Designing a minibinder for a bacterial DUF1905 protein

How can a small helical protein cover exposed aromatic rings while also satisfying the charges and backbone groups around them? This site on a bacterial DUF1905 domain-containing protein mixes tryptophans and phenylalanines with arginines, a lysine and glycine-rich loops. Burying oily surface is generally favorable, but a polar group that loses its water needs a new partner.

Target sequence: MTAFEFEAPVWKWSGGGATSWHFITLPFDVTDEIDELCSESKRGFGSVRVKATIGSTSFTTSVFPSNEQKSFILPVKATVRKAEGLADGTKCGVHLAILDLS

Starting binder, 75 residues: NLLKFILSEEFKKIAIAFYKKMSKDYKSKDPHEAVLEAIIIIADYLDDGAKEEVKRLIKENKEEFYKLADEIINN

Predicted starting complex, target first:
Amino acid sequence: MTAFEFEAPVWKWSGGGATSWHFITLPFDVTDEIDELCSESKRGFGSVRVKATIGSTSFTTSVFPSNEQKSFILPVKATVRKAEGLADGTKCGVHLAILDLS
Amino acid sequence: NLLKFILSEEFKKIAIAFYKKMSKDYKSKDPHEAVLEAIIIIADYLDDGAKEEVKRLIKENKEEFYKLADEIINN
């Protein structure tokens, strides 16, 4: 079972129009390991399916490459943010299990 | 209701913004399939619990969703 643990801040993407997109940027070493493990498993936009856990809340989503962040970014939907008290700038611990293994 | 929302102009505007961001950062070999995956992610982001129903709707309405994907790509 391939999983990572790290701490990172939540940030709000200003370019989402009417939708308030929030992301967590994965540490570079975590992204590098995911790239190595999932080179043949990547989906449409270079995404990798994951199961994320923040606090007591688990959810499935995908991480996406971001040229601006030079790493994968993890979308964090409103129900997760409300349950875990996450806002723009909040640092949180993330457990990230990779579902798309090659 | 979920199908109606996903085919709405409101959803399409959200999907276009998402597509423009993601396509700048990664050039897909199959942009229609990439957009179909994006539709699932966006729907899940907006409506907790929608993911599995959207997957089913795409399977059952493949041509209609390909038309939507084409509109998103070309807008």
């Amino acid at each position: 079972m391939t999983a990572f643990e790290f701490e990172a801040p939540v940030w709000k993407w200003s370019g989402g129009g009417a939708t308030s997109w929030h992301f967590i940027t994965l540490p570079f070493d975590v992204t590098d390991e995911i790239d190595e493990l999932c080179s043949e498993s990547k989906r449409g936009f270079g995404s990798v399916r994951v199961k994320a856990t923040i606090g007591s809340t688990s959810f499935t989503t995908s991480v996406f490459p971001s040229n601006e962040q030079k790493s994968f970014i993890l979308p964090v939907k409103a129900t997760v943010r409300k349950a875990e008290g996450l806002a723009d700038g909040t640092k949180c611990g993330v457990h990230l299990a990779i579902l798309d293994l090659s | 209701n979920l199908l109606k929302f996903i085919l709405s102009e409101e959803f399409k505007k959200i999907a276009i913004a998402f597509y423009k961001k993601m396509s700048k950062d990664y050039k897909s070999k199959d942009p229609h399939e990439a957009v179909l995956e994006a539709i699932i992610i966006i729907a899940d982001y907006l409506d907790d619990g929608a993911k599995e129903e959207v997957k089913r709707l795409i399977k059952e309405n493949k041509e209609e969703f390909y038309k939507l994907a084409d509109e998103i790509i070309n807008n």

No affinity measurements stand behind what follows; structures and outcomes alike are predictions. Each candidate is made from the best design so far, called the template, and ranked against it. Mutations always refer to the binder.

1. Does K51Y make the binder–target association less stable? No, it is predicted to become more stable. In helix 4, the lysine hydrogen-bonds to target T60, whereas the tyrosine lies against target R49 and hydrogen-bonds to target R43. A neutral ring plausibly suits these arginines better than another positive charge does. K51Y enters the template.

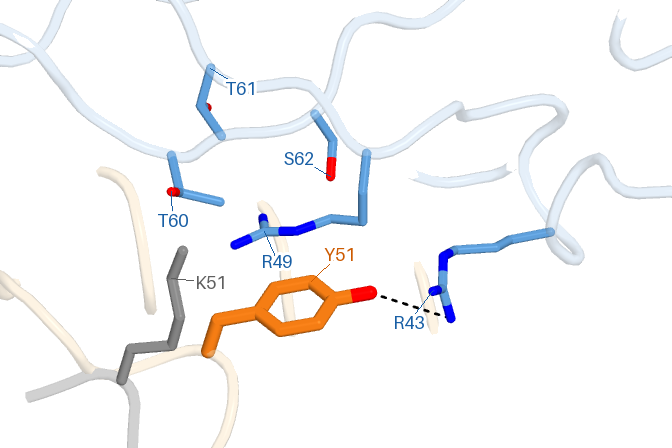
K51Y, with the old side chain in gray, the new one in orange, and target residues including R43, R49 and T60 in blue. Here and below, any dashes link polar atoms that lie close in one sampled model; a bond that most other predictions lack is treated as absent in the text.

2. Does the L36R/Y45F/Y51T candidate bind more tightly than the template? No, far less tightly, by prediction. Phenylalanine at 45 keeps the ring contacts but, lacking a hydroxyl, loses hydrogen bonds to target R81 and the backbone of target S20 and H22. Threonine at 51 gives up the arginine contacts, and position 36 has no lasting contact either way. Both losses could contribute.

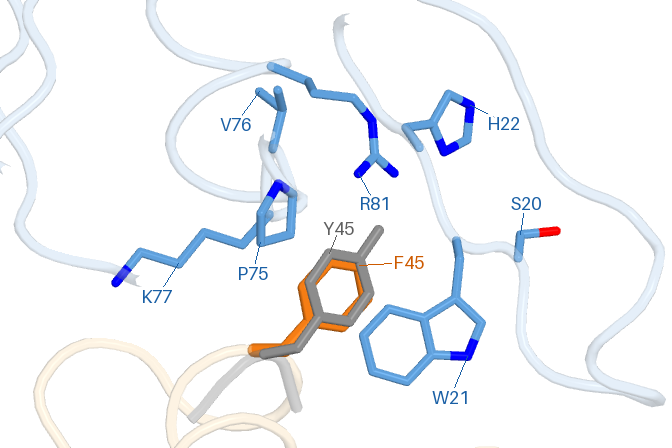
Y45F beside target S20, W21, H22 and R81.

3. Is Y45I/G49E/Y51M worth making? Probably not; binding is predicted to fall sharply. The candidate removes two hydrogen-bonding tyrosines and replaces a loop glycine that only brushes target K77. It cannot be placed reliably on the target, so there are no new contacts to explain the fall.

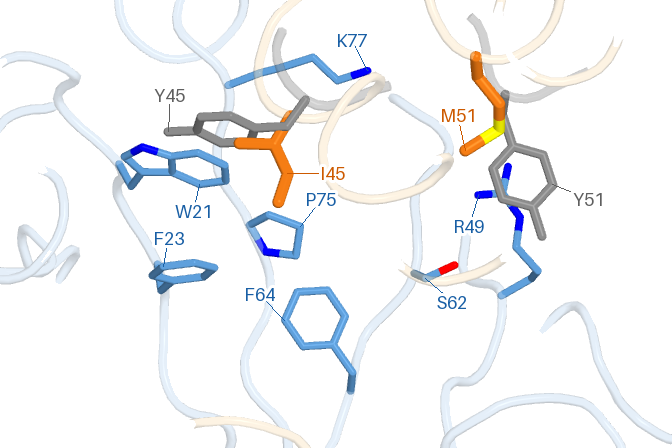
Y45I and Y51M with target W21, R49, P75 and K77.

4. Does F18Q/E37Q/I42V destabilize the complex? Yes, the modelled association is much less stable. In the template, binder F18 meets target W21, F45 and F64, binder I42 also touches W21, and binder E37 hydrogen-bonds to target S47. Reduced cover for the target's rings is a possible cause, but the candidate's arrangement is too uncertain to tell.

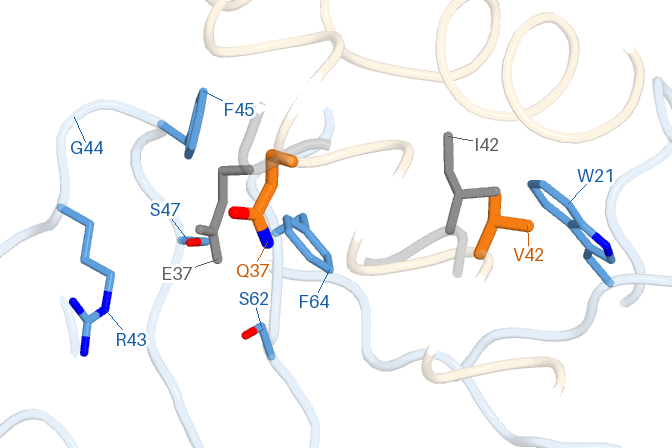
E37Q and I42V near target W21, R43, F45 and S47.

5. Does I14N/F18H/M22Y give a tighter grip than the template has? No, a much looser one is predicted. Histidine at 18 loses target F64, and tyrosine at 22 loses target W13, F23 and F45, while position 14 stays peripheral. More polar side chains seem ill suited to this aromatic patch, though their effects cannot be separated.

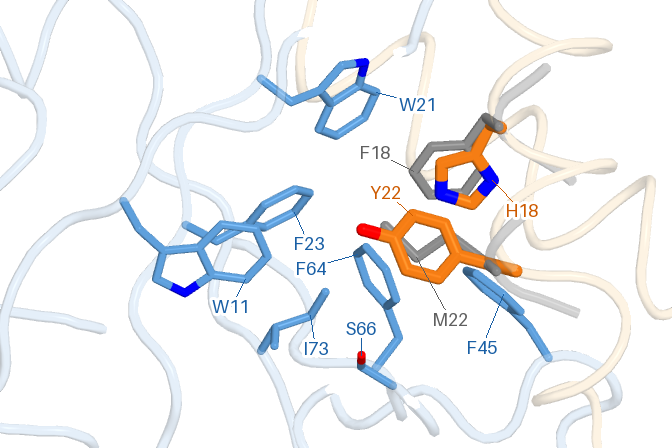
M22Y and F18H among target W21, F23, F45, F64 and I73.

6. Would E33F/I42M/D48Q pay off? Probably not; weaker binding is expected. Phenylalanine at 33 settles against target G44, and methionine at 42 keeps the contact with target W21. Glutamine at 48, however, loses the aspartate's salt bridge to target K77 and hydrogen bond to target T79, which may outweigh the added packing.

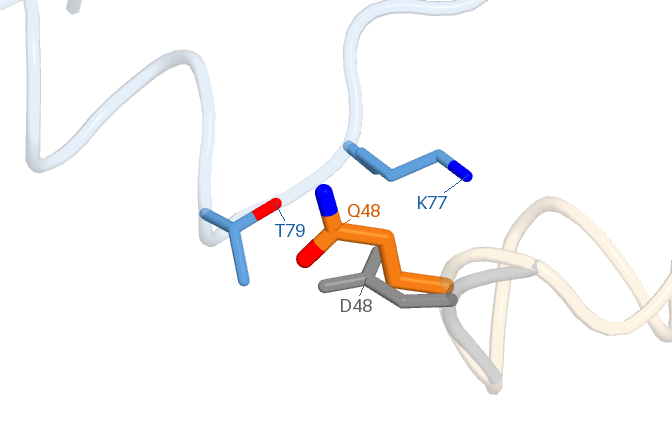
D48Q beside target K77 and T79.

7. Does F18Y/D48E/Y51W make the association less stable? Yes, by a wide computed margin. Each mutation keeps its residue's broad chemical class but enlarges a side chain that already touches the target. Crowding is conceivable, although no dependable bound structure is available to show it.

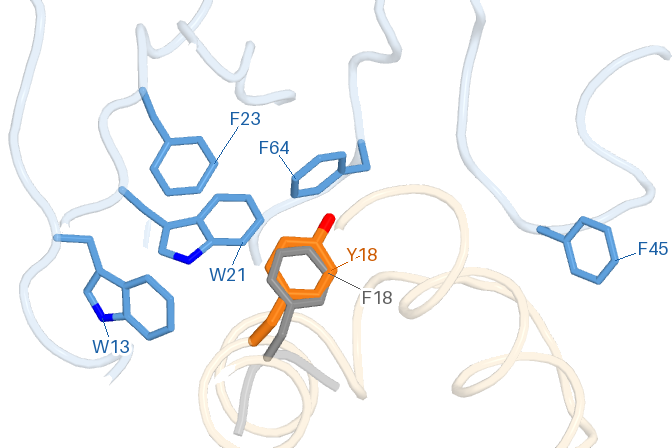
F18Y with target W13, W21, F23, F45 and F64.

8. Does the M22F candidate bind more tightly than the template? Yes, it is predicted to bind far more tightly. From helix 2, phenylalanine touches the same target residues as methionine: W13, F23, F45, F64 and I73. Binder I14 also gains contact with target T19. A rigid ring probably fills this aromatic pocket better than a flexible chain, with less freedom to lose on binding. M22F joins K51Y in the template.

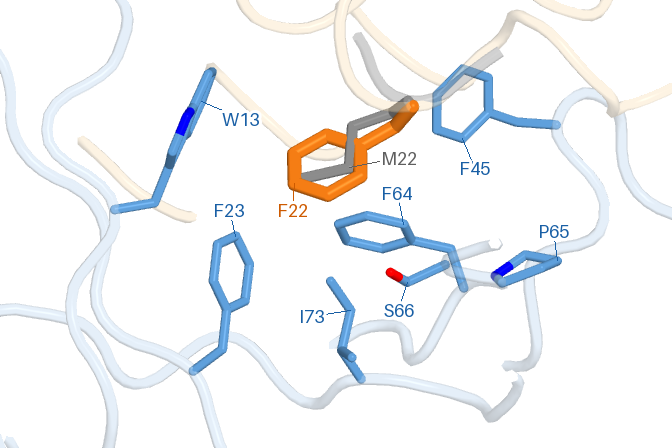
M22F among target W13, F23, F45, F64 and I73.

9. Is Y45D a worthwhile change? Probably not; predicted binding drops. The aspartate in helix 3 still touches target W21 and K77, but loses target P75 and V76 along with all the tyrosine's hydrogen bonds. Despite the positive charges nearby, a short acid apparently cannot replace a long ring with a polar tip.

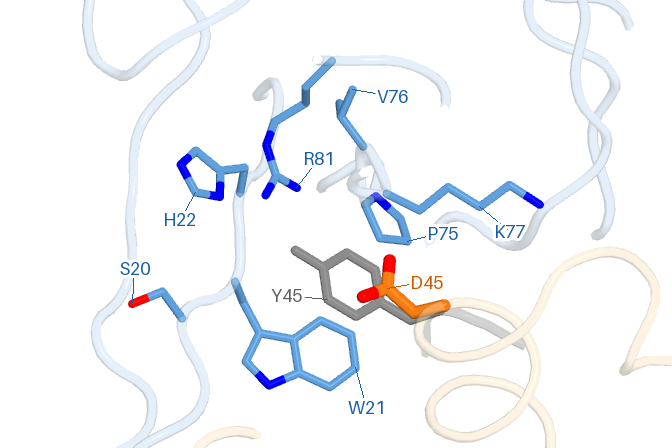
Y45D beside target W21, P75, V76, K77 and R81.

10. Does K21A leave the complex less stable? Yes, computed stability declines. The binder's lysine rests against target W13 and forms a salt bridge with target E68. Alanine keeps some contact with the tryptophan but cannot pair with the acid, suggesting that the lysine's charge, and perhaps its length, is useful.

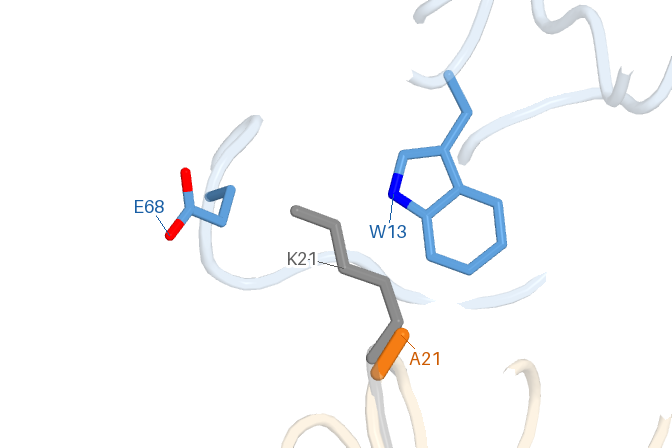
K21A with target W13 and E68.

11. Does E33Y/Y45Q/D48Y hold the target more tightly than the template does? No, less tightly in the prediction. Tyrosine at 33 gains contacts with target K42, R43 and G44. Glutamine at 45 trades the original hydrogen bonds for others to target T61 and the K77 backbone, while tyrosine at 48 disengages from target K77 and T79. The new contacts appear not to repay the losses.

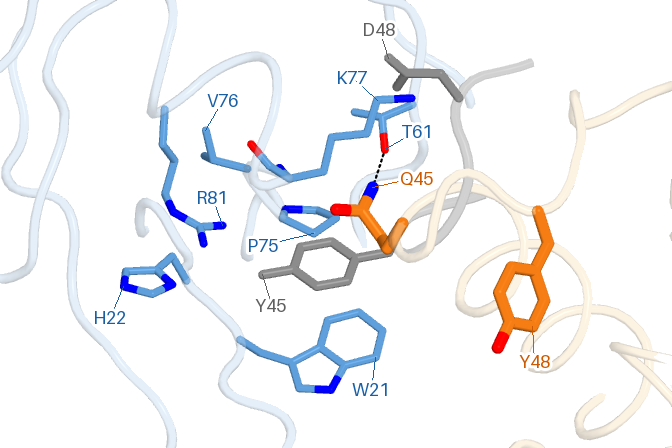
Y45Q and D48Y near target W21, T61, P75 and K77.

12. Is there anything to gain from F18H/F22Y/I41T? Probably not; a large loss of binding is predicted. All three original side chains lie against target F64, and each replacement adds polarity. That could undermine the hydrophobic center of the interface, but the candidate has no trustworthy placement in which to check.

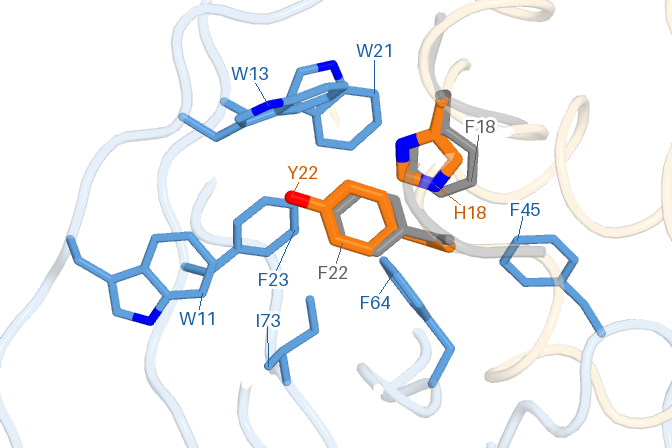
F22Y and F18H, with the candidate laid onto the template's pose, among target W21, F23, F45 and F64.

13. Does Y45E weaken the association? Yes, it is modelled as less stable. Glutamate touches target W21 and K77 and hydrogen-bonds to the latter's backbone, but loses the tyrosine's bonds to target S20, H22 and R81. The salt bridge from binder D44 to target K77 also disappears. The longer acid, too, seems unable to do the tyrosine's job.

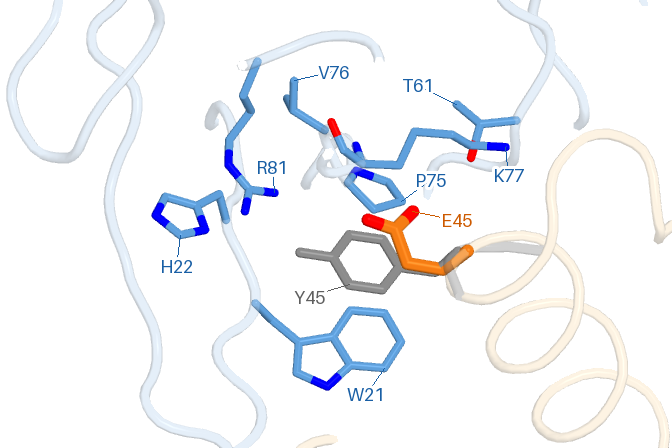
Y45E beside target W21, H22, K77 and R81.

14. Is the I41Q candidate a tighter binder than the template? No, it is expected to be weaker. Isoleucine in helix 3 sits against target S62 and F64. Glutamine hydrogen-bonds to that serine and touches target F45, but leaves F64, while binder Y19 and F22 lose their contact with F45. The hydrogen bond probably fails to compensate for disturbed nonpolar packing.

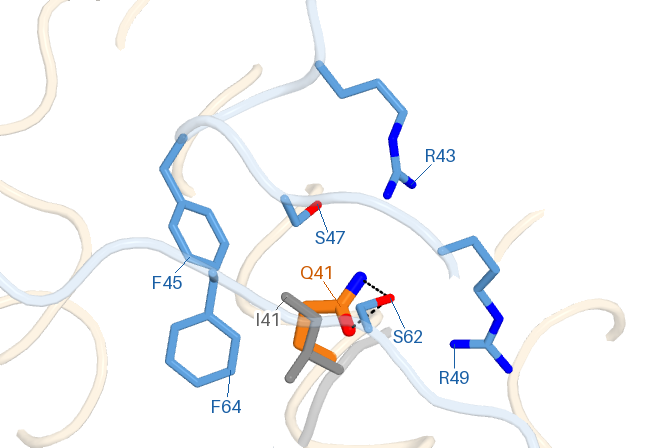
I41Q with target F45, S62 and F64.

15. Is F18W worth adopting? Probably not; binding is predicted to fall steeply. Tryptophan keeps the same target partners, W21, F45 and F64, so its own contacts do not explain the result. Binder Y19 and F22 both lose target F45, which hints that the larger ring upsets the fit of its neighbors.

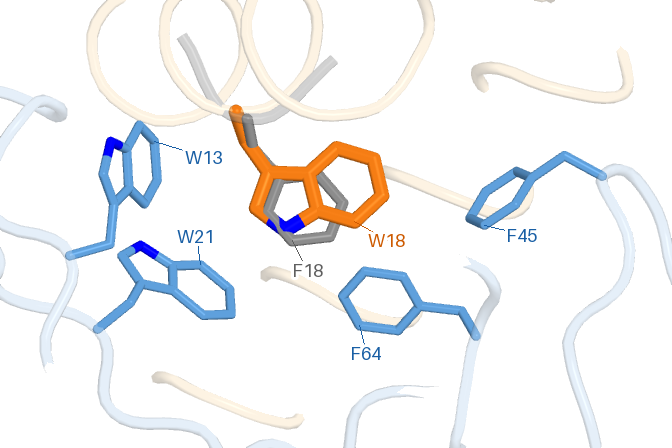
F18W among target W13, W21, F45 and F64.

16. Does E37D/D44E/Y51T make the complex less stable? Yes, much less stable by computation. Aspartate at 37 retains the hydrogen bond to target S47. Glutamate at 44 keeps the salt bridge to target R49 but lets go of target K77, and threonine at 51 only grazes R49. Net charge is unchanged, so side-chain reach and shape probably matter here.

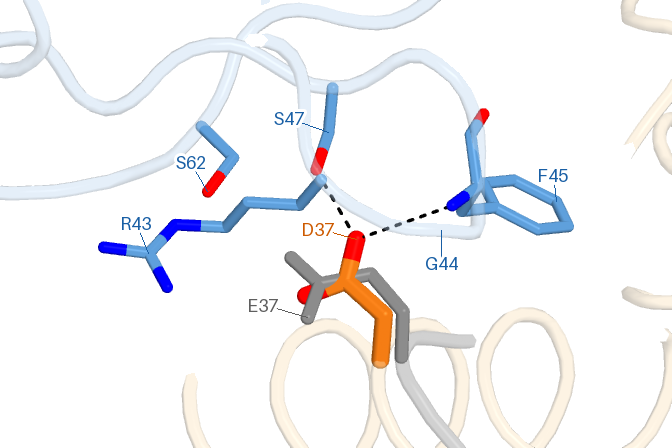
E37D near target R43, G44, F45 and S47.

17. Does K21M/Y45Q/Y51D bind more tightly than the template? No, predicted binding is far weaker. The mutations remove the charge that pairs with target E68 and the rings that lie against target W21 and R49. The resulting complex is too uncertain to reveal what the replacements do.

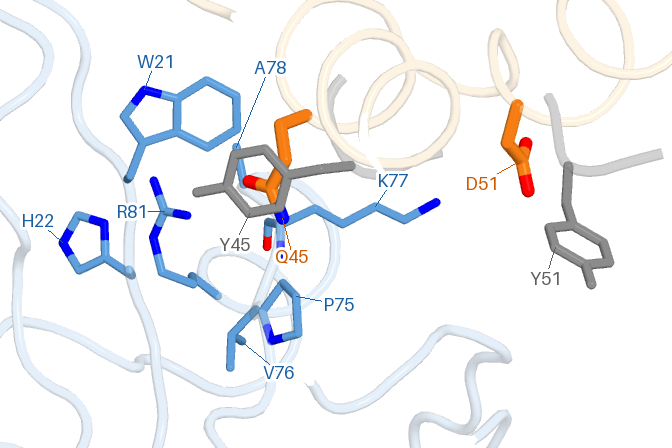
Y45Q and Y51D, shown with target W21, H22, K77 and R81.

18. Would S23A/A34V/D47V be worthwhile? Probably, yes; a gain in binding is predicted. Alanine at 23 and valine at 34 turn glancing contacts with target F45 into closer packing, while valine at 47 scarcely reaches target K77. Target F45 also gains binder I41 but loses binder Y19 and F22. A better nonpolar seat for that ring may explain the gain, though no mutation is tested alone. All three enter the template.

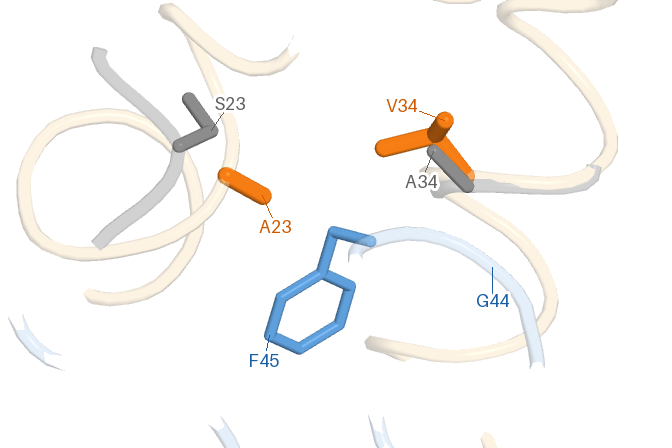
A34V and S23A beside target G44 and F45.

19. Does F22I make the association less stable? Yes, predicted stability falls greatly. Isoleucine retains target W13 and F64 but no longer reaches target F23 and I73, and binder K21 loses its salt bridge to target E68. Hydrophobicity alone seems insufficient: a short, branched side chain probably leaves part of the pocket empty. The template keeps F22.

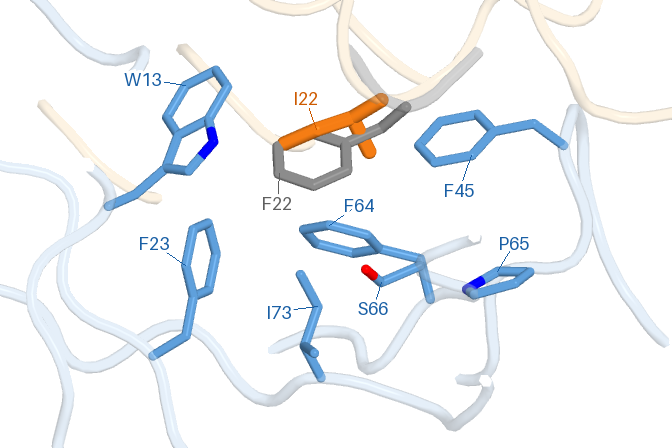
F22I among target W13, F23, F64 and I73.

The best design overall is candidate 18, which carries M22F/S23A/A34V/D47V/K51Y. It is predicted to bind far better than the start, and its interface is modelled with confidence.

Final sequence: NLLKFILSEEFKKIAIAFYKKFAKDYKSKDPHEVVLEAIIIIADYLVDGAYEEVKRLIKENKEEFYKLADEIINN

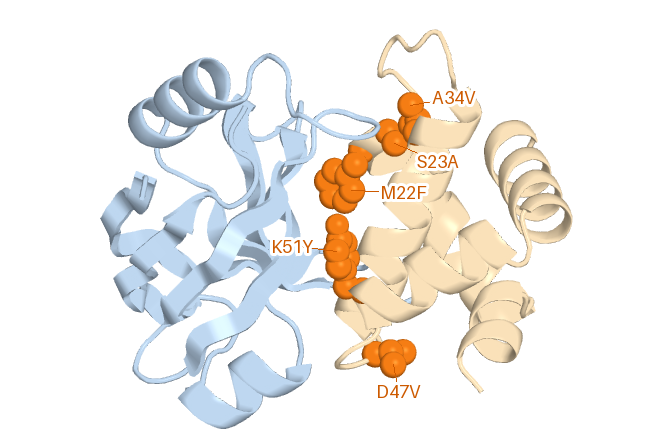
The whole final complex, with the target in pale blue, the binder in pale orange and the side chains that differ from the start as orange spheres.

What, then, does this target want from a binder? The predictions favor a closely fitted hydrophobic center. Phenylalanines at binder positions 18 and 22 cover the target's aromatic patch, supported by isoleucines at 41 and 42. Small nonpolar side chains at 23 and 34 appear to suit target F45, although the evidence comes from a combined change.

Around that center, the predictions favor tyrosine at binder position 45, where the ring meets target W21, P75 and K77 and the hydroxyl can bond to target R81 and the H22 backbone. They also favor tyrosine at 51, against target R49. Charged residues complete the rim: binder K21 pairs with target E68, binder D44 with target R49 and K77, and binder D48 with target K77, while binder E37 hydrogen-bonds to target S47.

The clearest things to avoid, judging by the predictions for single mutations, are an oversized ring at 18, a short branched chain at 22, a polar amide at 41, an acid at 45 and trimming the lysine at 21 to alanine.